# Designing a minibinder against a LAGLIDADG homing endonuclease domain protein

The target was a LAGLIDADG homing endonuclease domain-containing protein from Candidatus Marsarchaeota group 2: MRLRPLEPTSKTAVNIQKLQRQLGIQVLDAKSAIQLGLIVLGDGTPDDQVVALLASKLNGKAVAGIVKPKYTGVGTIQALPQYTNFRRVAFIVDQEDKELDKLYKEVESSLMQNGFSVDSKQIIHKRVIHIRSTRGPTSIQIYVSFNGTDNTSYRKNTIENHFIPYINTLRNYPEAKDAWNTLREELRLEILRKIYAEGDLSQVFPQQLLTLAKLEEAFQ

The starting design was an 87-residue minibinder: SSSSERLRRDLRELIRLLKELASQQLDGEELQRQLEQAERMAERDFGSTMNARYLENIIENLREAKNKDEVMDIVDVLELFLEMQSQ

The two are predicted to dock like this:
């Protein structure tokens, strides 16, 4: 998978460019048409870095768009009306402190409030819902992937929870985000390099990889 | 169009300036002063030719850059944007 930023001047574009230089990966594509659909981030870093590593691992030449709208968490679904020219949209958002059953209901309510029907729904992974939707004459496939893990003592469940097994510290932090953000940048990069180089991506980010793979699968 | 041609010309000029600044081995204070000049140049030159959100992003990136490597990250993003304008 290649990535084309919808906002070429954005921090998402800058961060992926920087990651490409730091890790020697090539994932950005400014020239090709967006064929796969759109990836919508509910948060900035490290979500953008994780998506870039997963796109590089998938190693396809087809292009997905990527964007970070102003919304956060499950509220990012409210951005969907801006993206109706895409046949497929994948949201990557944090679970936070909410139960998954409640989050899936929030996704459905948010879609309906924005004029999108819920024609079908399927939970394809514990943290991934696939919805076929219609708004006017347009059919759209929507994937919502929730960042988080089952093995956490933290109240909030975010993408940083996926890194906890790689963080070697004697200190207890209130949230996984605090543990990750307290690391020096060099240590965070070293963890990203290790996960990417050692082939751990599918074990560390199973729901995110599944979601991106579904976009590539639908291109055929 | 003449608007699209001006945008591409002004982008190439900003890219050239930033590459020059990155090559000069300026200290942090001098680099920040020069980047403030680049911000003013961007506001003047792009105010009528660029999407307001894209211009805000460029200004923020210039304000936050602290060293030559971060300036070159901005150059790379501007080159990406210039490439997209030719489509």
């Amino acid at each position: 998978m290649r990535l084309r930023p919808l906002e070429p001047t954005s921090k998402t574009a800058v961060n992926i460019q920087k990651l490409q230089r730091q890790l020697g990966i090539q994932v950005l594509d400014a020239k090709s048409a967006i064929q796969l659909g759109l990836i919508v981030l509910g948060d900035g870093t490290p979500d953008d870095q994780v998506v870039a590593l997963l796109a590089s691992k998938l190693n396809g030449k087809a292009v997905a768009g990527i964007v970070k709208p102003k919304y956060t968490g499950v509220g990012t679904i409210q951005a969907l009306p801006q993206y109706t020219n895409f046949r497929r949209v994948a949201f990557i958002v944090d679970q936070e402190d909410k139960e998954l059953d409640k989050l899936y209901k929030e996704v459905e309510s948010s879609l309906m409030q924005n004029g999108f029907s819920v024609d079908s729904k399927q939970i394809i992974h514990k943290r991934v819902i696939h919805i076929r939707s219609t708004r006017g004459p347009t059919s759209i496939q929507i994937y919502v992937s929730f960042n988080g893990t089952d093995n956490t003592s933290y109240r909030k469940n975010t993408i940083e929870n996926h890194f906890i097994p790689y963080i070697n510290t004697l200190r207890n932090y209130p949230e996984a985000k605090d543990a990750w953000n307290t690391l020096r940048e060099e240590l965070r990069l070293e963890i990203l390099r290790k996960i990417y180089a050692e082939g751990d991506l599918s074990q560390v980010f199973p729901q995110q990889l599944l979601t991106l793979a579904k976009l590539e699968e639908a291109f055929q | 169009s003449s608007s699209s041609e001006r945008l591409r010309r002004d982008l190439r000029e900003l890219i050239r300036l930033l590459k020059e600044l990155a090559s000069q081995q300026l200290d942090g204070e001098e680099l920040q002063r020069q980047l403030e000049q680049a911000e003013r140049m961007a506001e003047r030159d792009f105010g009528s030719t660029m999407n307001a959100r894209y211009l805000e992003n460029i200004i923020e990136n210039l304000r936050e850059a602290k060293n030559k490597d971060e300036v070159m990250d901005i150059v790379d993003v501007l080159e990406l944007f210039l490439e997209m304008q030719s489509q």

The site centred on the target's loop from L6 to S10 and the following helix, which carried K11, V14, Q17, K18 and R21. Target R4, A30 and K31 lay nearby. The binder faced this surface with helices 3 and 4.

All structures and shifts in binding came from calculation, not experiment. Each candidate altered binder residues in the running best, initially the starting design, and was compared with it. Changes were carried forward only where stated.

## Candidate 1: I58Q and D73K

I58, in helix 3, rested against target T9. D73, in helix 4, touched target K18 and formed a salt bridge with R21. With both replaced, predicted affinity fell sharply, and no reliable binding arrangement emerged. Lysine beside two positive target residues probably introduced repulsion, though losing the nonpolar isoleucine may also have mattered.

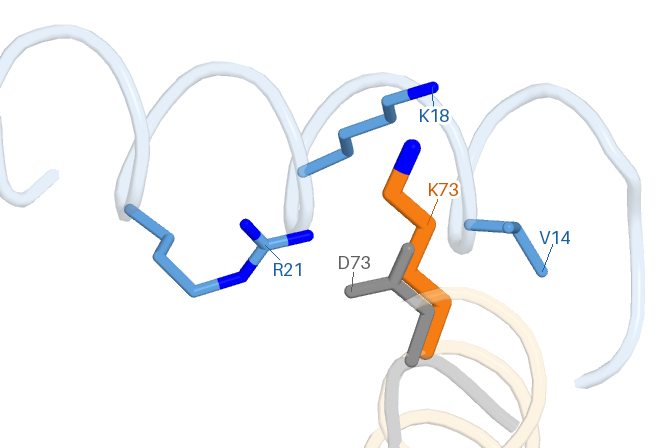
D73K near target V14, K18 and R21, overlaid on the earlier design's pose, with the old side chain gray, the new one orange and target residues blue. Only one of the repeated predictions is pictured each time, with dashes for its possible hydrogen bonds; the description keeps to bonds found in a majority of the models.

## Candidate 2: N57T and E83Q

N57, in helix 3, hydrogen-bonded to target T9, while E83, in helix 4, paired with target K31. The calculation strongly disfavored this candidate and could not place it confidently. Threonine may have fitted the loop poorly, and glutamine lacked the charge for a salt bridge.

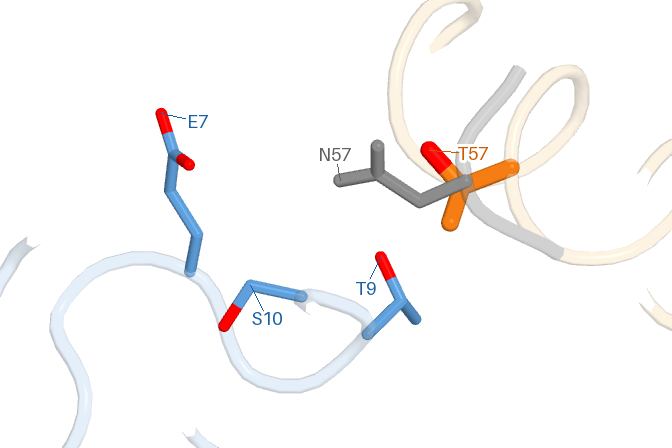
N57T beside target E7, T9 and S10.

## Candidate 3: I58L and M84Q

I58 lay against target T9, and M84, in helix 4, against target P8 and A30. The modelled interaction became much stronger, and this candidate became the running best.

L58 still touched T9, while Q84 met target R4 and A30. Binder N61, V77 and L80 gained contacts with target V14, Q17 and L28, respectively, although N57 lost its hydrogen bond to T9 and V77 its contact there. The binder may have settled into a better fit, but neither change could be credited alone.

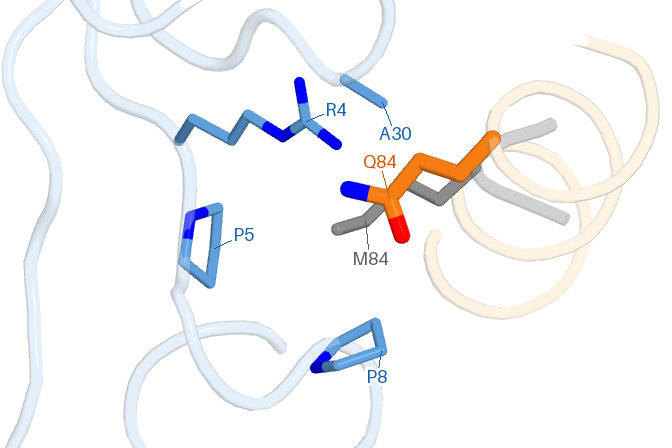
M84Q among target R4, P5, P8 and A30.

## Candidate 4: N57M and L80E

N57 now hydrogen-bonded to target E7 and touched T9 and S10. L80, in helix 4, lay against target L28 and A30. Computed binding dropped steeply, leaving the binder's position uncertain. Methionine gave up a polar group beside the loop, and glutamate brought charge to a nonpolar patch; either could have been costly.

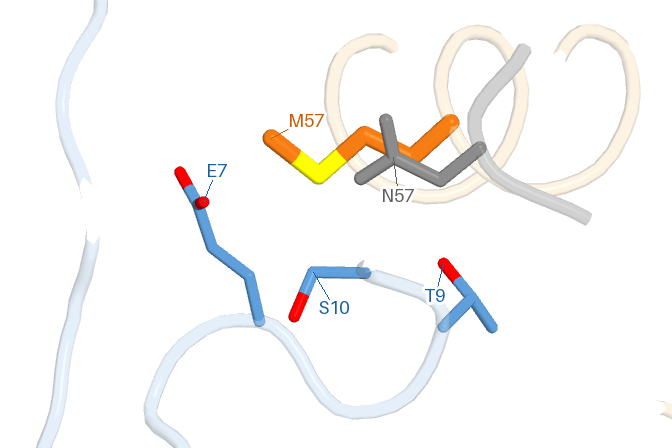
N57M beside target E7, T9 and S10.

## Candidate 5: Y54D and E64D

Y54, in helix 3, covered target E7 and P8, hydrogen-bonded to the L6 backbone, and bonded to T9 through its own backbone. E64, in the same helix, paired with target K11. Predicted affinity decreased greatly.

D64 kept the salt bridge, and D54 added a hydrogen bond to T9 but lost L6, E7 and P8. A small acid probably could not replace the ring's broad coverage.

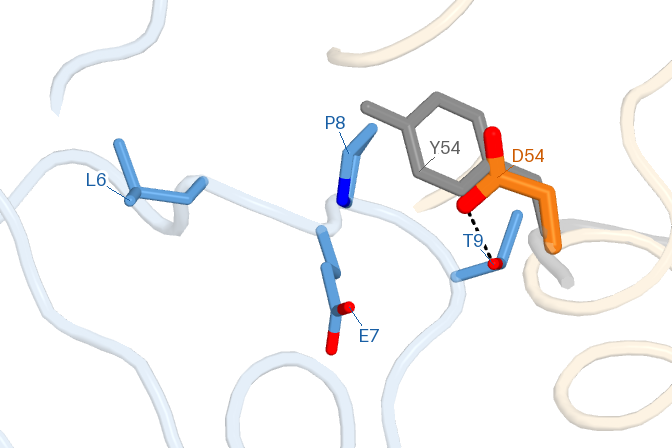
Y54D against target L6, E7, P8 and T9.

## Candidate 6: E64F and Q84E

E64 formed a salt bridge with target K11, and Q84 touched target R4 and A30. The modelled interaction was much weaker. F64 found no lasting partner, while E84 paired with R4 but left A30. The new salt bridge apparently did not repay those losses.

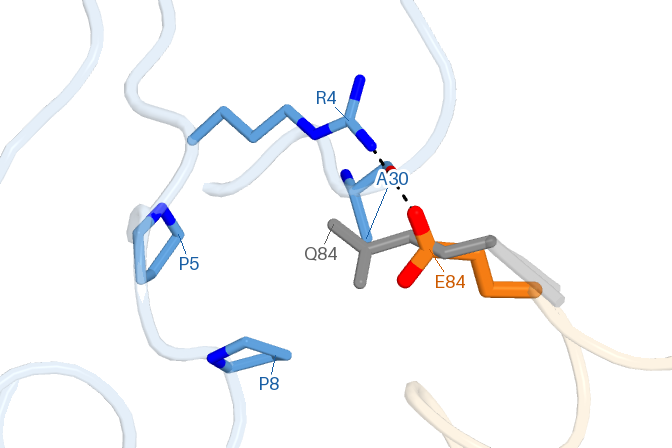
Q84E among target R4, P5, P8 and A30.

## Candidate 7: L58K and F81I

L58 touched target T9, and F81, in helix 4, lay against target P8 and T9. Predicted affinity fell a long way, and no dependable model of the complex resulted. Lysine may have been hard to bury, and isoleucine offered no flat ring to lay against the proline.

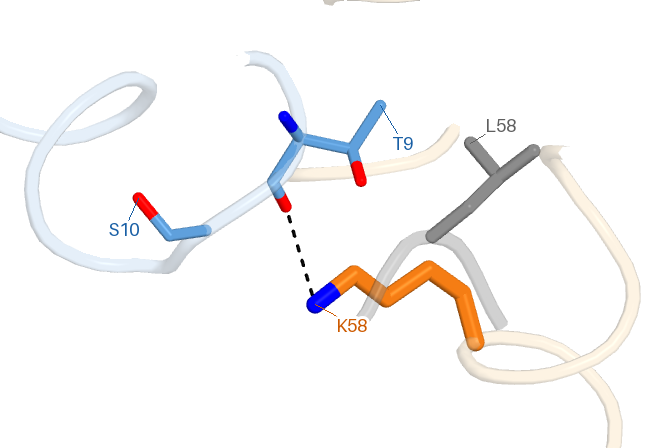
L58K near target T9 and S10.

## Candidate 8: Y54K and F81Y

Y54 spanned target L6 to T9, and F81 met P8 and T9. Computed binding went down. Y81 preserved the phenylalanine's contacts, whereas K54 retained only the backbone hydrogen bond to T9. That made the missing ring at 54 the likelier cause.

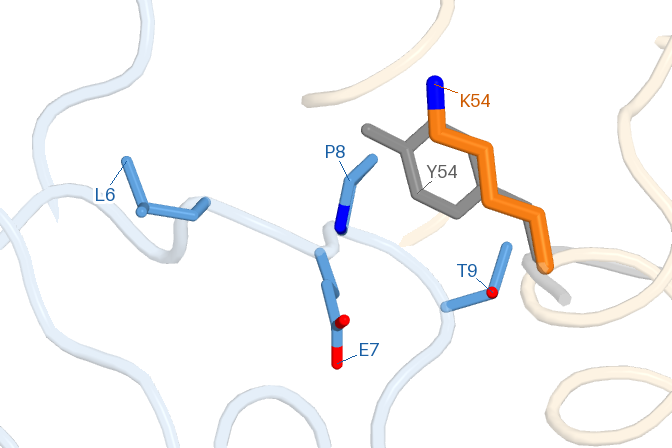
Y54K against target L6, E7, P8 and T9.

## Candidate 9: R53Q and Y54E

R53, in helix 3, formed a salt bridge with target E7, and neighbouring Y54 lay along the same loop. The calculation disfavored the pair. Q53 only grazed E7, and E54 held T9 alone. The binder had largely released the start of the loop, which probably explained the decline.

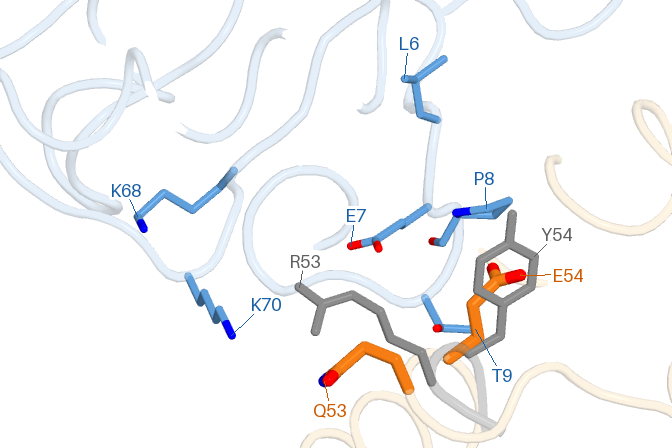
R53Q and Y54E near target L6, E7, P8, T9, K68 and K70.

## Candidate 10: D76T and F81Y

D76, in helix 4, touched and hydrogen-bonded to target Q17, while F81 rested on target P8 and T9. Predicted affinity rose, and both changes entered the running best.

T76 touched Q17 without the hydrogen bond, and Y81 kept the same partners, so the contacts did not explain the gain. The result did strengthen the suspicion that Y54K had caused the decline in candidate 8.

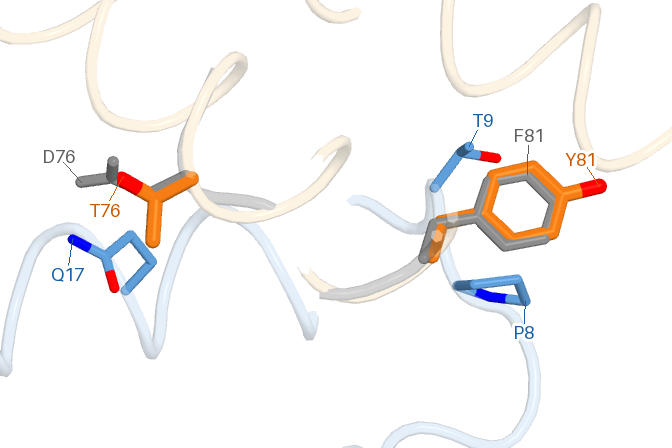
D76T and F81Y with target P8, T9 and Q17.

## Candidate 11: Y54L and D73W

Y54 covered the target loop, while D73 touched target Q17, K18 and R21, forming a salt bridge with the last. Computed binding went far down, and the binder could not be positioned with confidence. Leucine lacked tyrosine's ring and hydroxyl, and bulky, neutral tryptophan was probably a poor match for the basic patch.

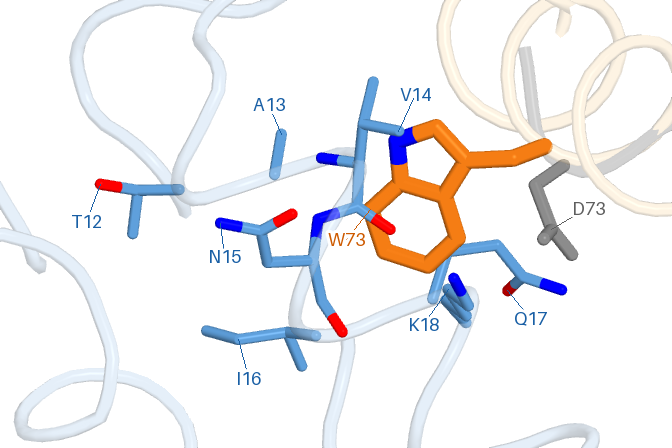
D73W beside target residues T12 through K18, overlaid on the earlier design's pose.

## Candidate 12: D73E and T76V

D73 sat among target Q17, K18 and R21, and T76 touched Q17. The modelled interaction weakened greatly.

E73 still paired with R21 but left Q17, which V76 continued to touch. Binder N57 gained a hydrogen bond to target E7, but binder D69 and E70 lost their salt bridges to target R21 and K18. The longer acid may have disturbed this charged network, although valine's part could not be separated.

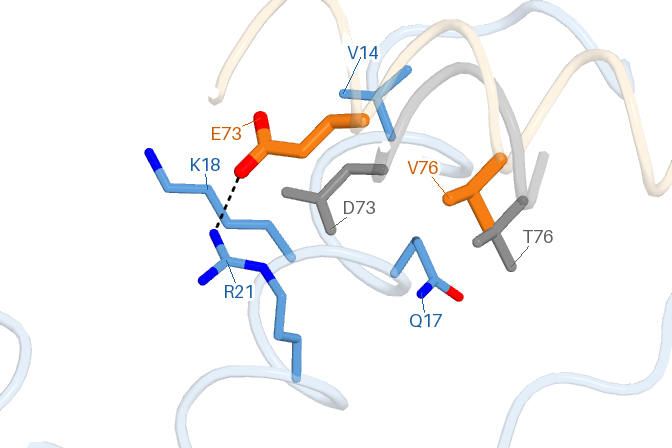
D73E and T76V facing target V14, Q17, K18 and R21.

## Candidate 13: L58F and E64D

L58 touched target T9, and E64 paired with target K11. Predicted affinity was essentially unchanged, so the running best stood. F58 and D64 kept the same partners. Unless their effects cancelled, both were tolerated, which pointed to Y54D as the main problem in candidate 5.

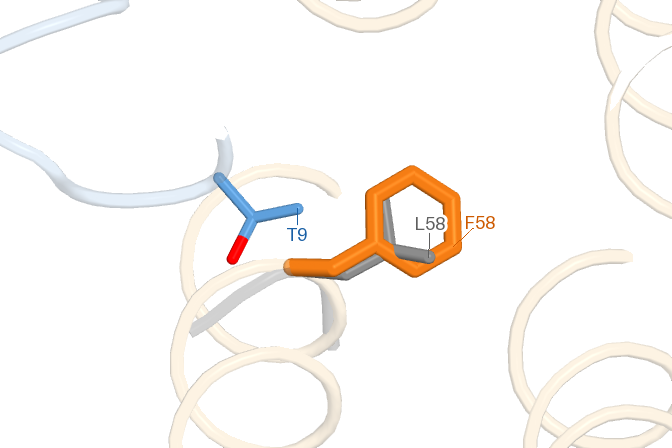
L58F beside target T9.

## Candidate 14: R53D and Y81I

R53 paired with target E7, despite lying near the like charge of target K70, and Y81 rested on P8 and T9. Predicted affinity decreased sharply.

D53 made no persistent contact, plausibly because E7 repelled it. I81 kept its partners, but binder Y54 lost target P8, L80 lost L28, and D69 lost its salt bridge to R21. A new salt bridge from binder E60 to target K11 and a contact from V77 to P8 apparently did not compensate.

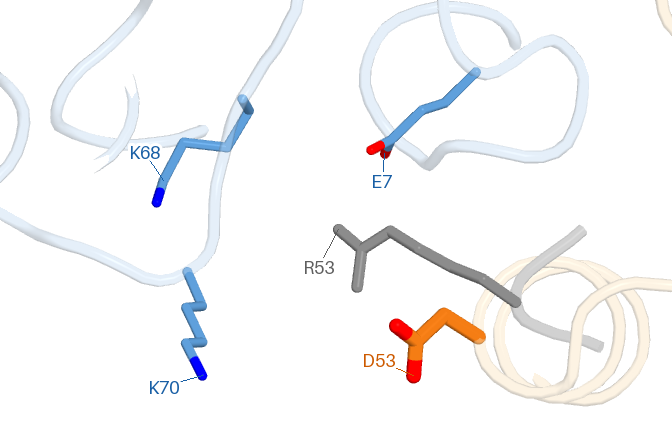
R53D near target E7, K68 and K70.

## Candidate 15: N57D and L80N

N57 touched target T9 and S10, and L80 touched target L28 and A30. The calculation favored this candidate, which became the running best. D57 kept S10 but sat near the like charge of target E7, and N80 kept only A30. These contacts offered no clear reason for the improvement.

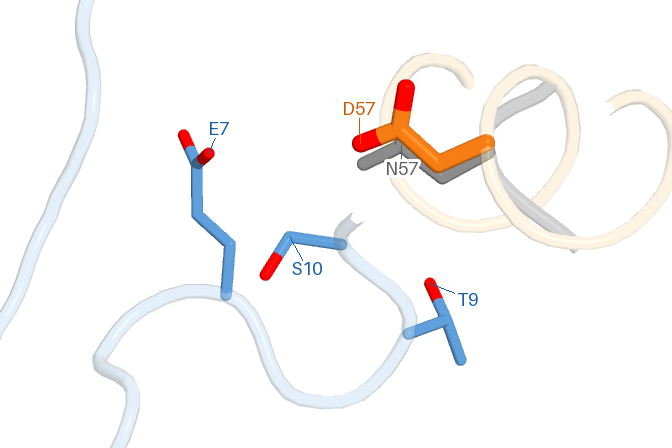
N57D beside target E7, T9 and S10.

## Candidate 16: N80K and Q87F

N80 touched target A30, while Q87, at the binder's tail, only brushed target K31. Computed binding went down. K80 still reached A30, and F87 found no stable contact. Charge at 80 may have been unwelcome, as with glutamate earlier, but neither change was tested alone.

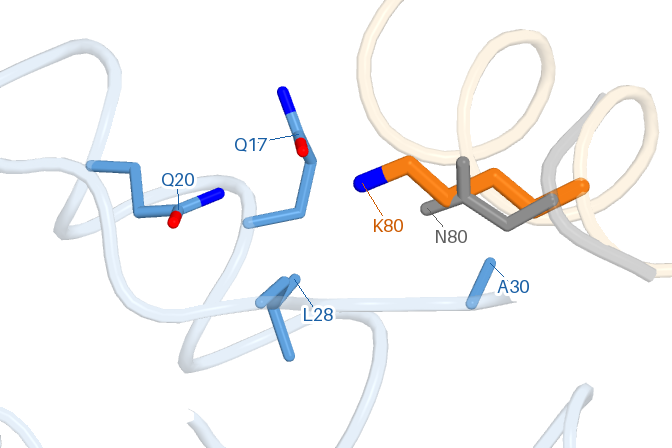
N80K among target Q17, Q20, L28 and A30.

## Candidate 17: N61D and Y81F

N61, in helix 3, hydrogen-bonded to the backbone of target T9 and touched V14. Y81 lay on target P8 and T9. Predicted affinity fell steeply, and no trustworthy arrangement was found. Phenylalanine had served at 81 in earlier designs, so suspicion fell on aspartate, which lacked asparagine's ability to donate a hydrogen bond.

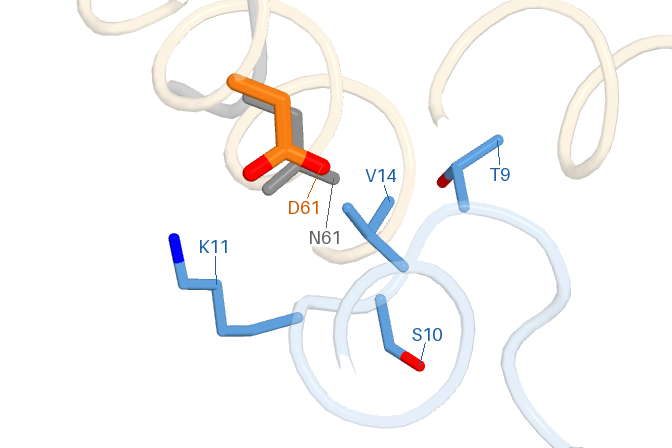
N61D near target T9, S10, K11 and V14, overlaid on the earlier design's pose.

## The resulting design

The best design overall was candidate 15: SSSSERLRRDLRELIRLLKELASQQLDGEELQRQLEQAERMAERDFGSTMNARYLEDLIENLREAKNKDEVMDIVTVLENYLEQQSQ

It carried N57D, I58L, D76T, L80N, F81Y and M84Q. Its interface was modelled with confidence, and its predicted affinity was far above that of the starting design.

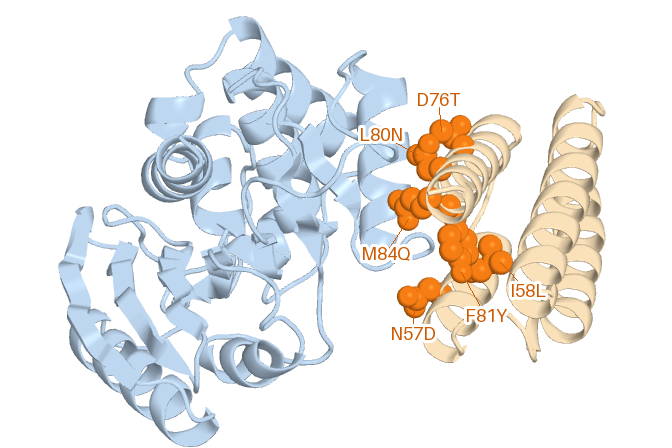
The final complex, with the target pale blue, the binder pale orange and side chains that differ from the start shown as orange spheres.

## What the predictions favored against this target

Because changes came in pairs, these preferences were inferences. Along the target loop, the predictions favored binder R53 opposite E7, tyrosine at 54 across L6 to T9, and an aromatic ring at 81 against P8 and T9. Asparagine at 61 supplied a hydrogen bond to the T9 backbone, and position 58 accepted nonpolar side chains.

Along the target helix, they favored acids facing basic residues: glutamate or aspartate at binder 64 for K11, and binder D69, E70 and D73 for K18 and R21. Binder V77 covered target A13, V14 and Q17. The best design also had a short acid at 57 and neutral polar side chains at 76, 80 and 84.

The changes to avoid were those found in disfavored candidates: replacing R53, Y54, N61 or D73, removing the acid at 64 or the ring at 81, putting glutamine or lysine at 58, and placing a charge at 80. Preserving coverage of the loop and the charged network on the helix appeared to matter more than adding any single salt bridge or hydrogen bond.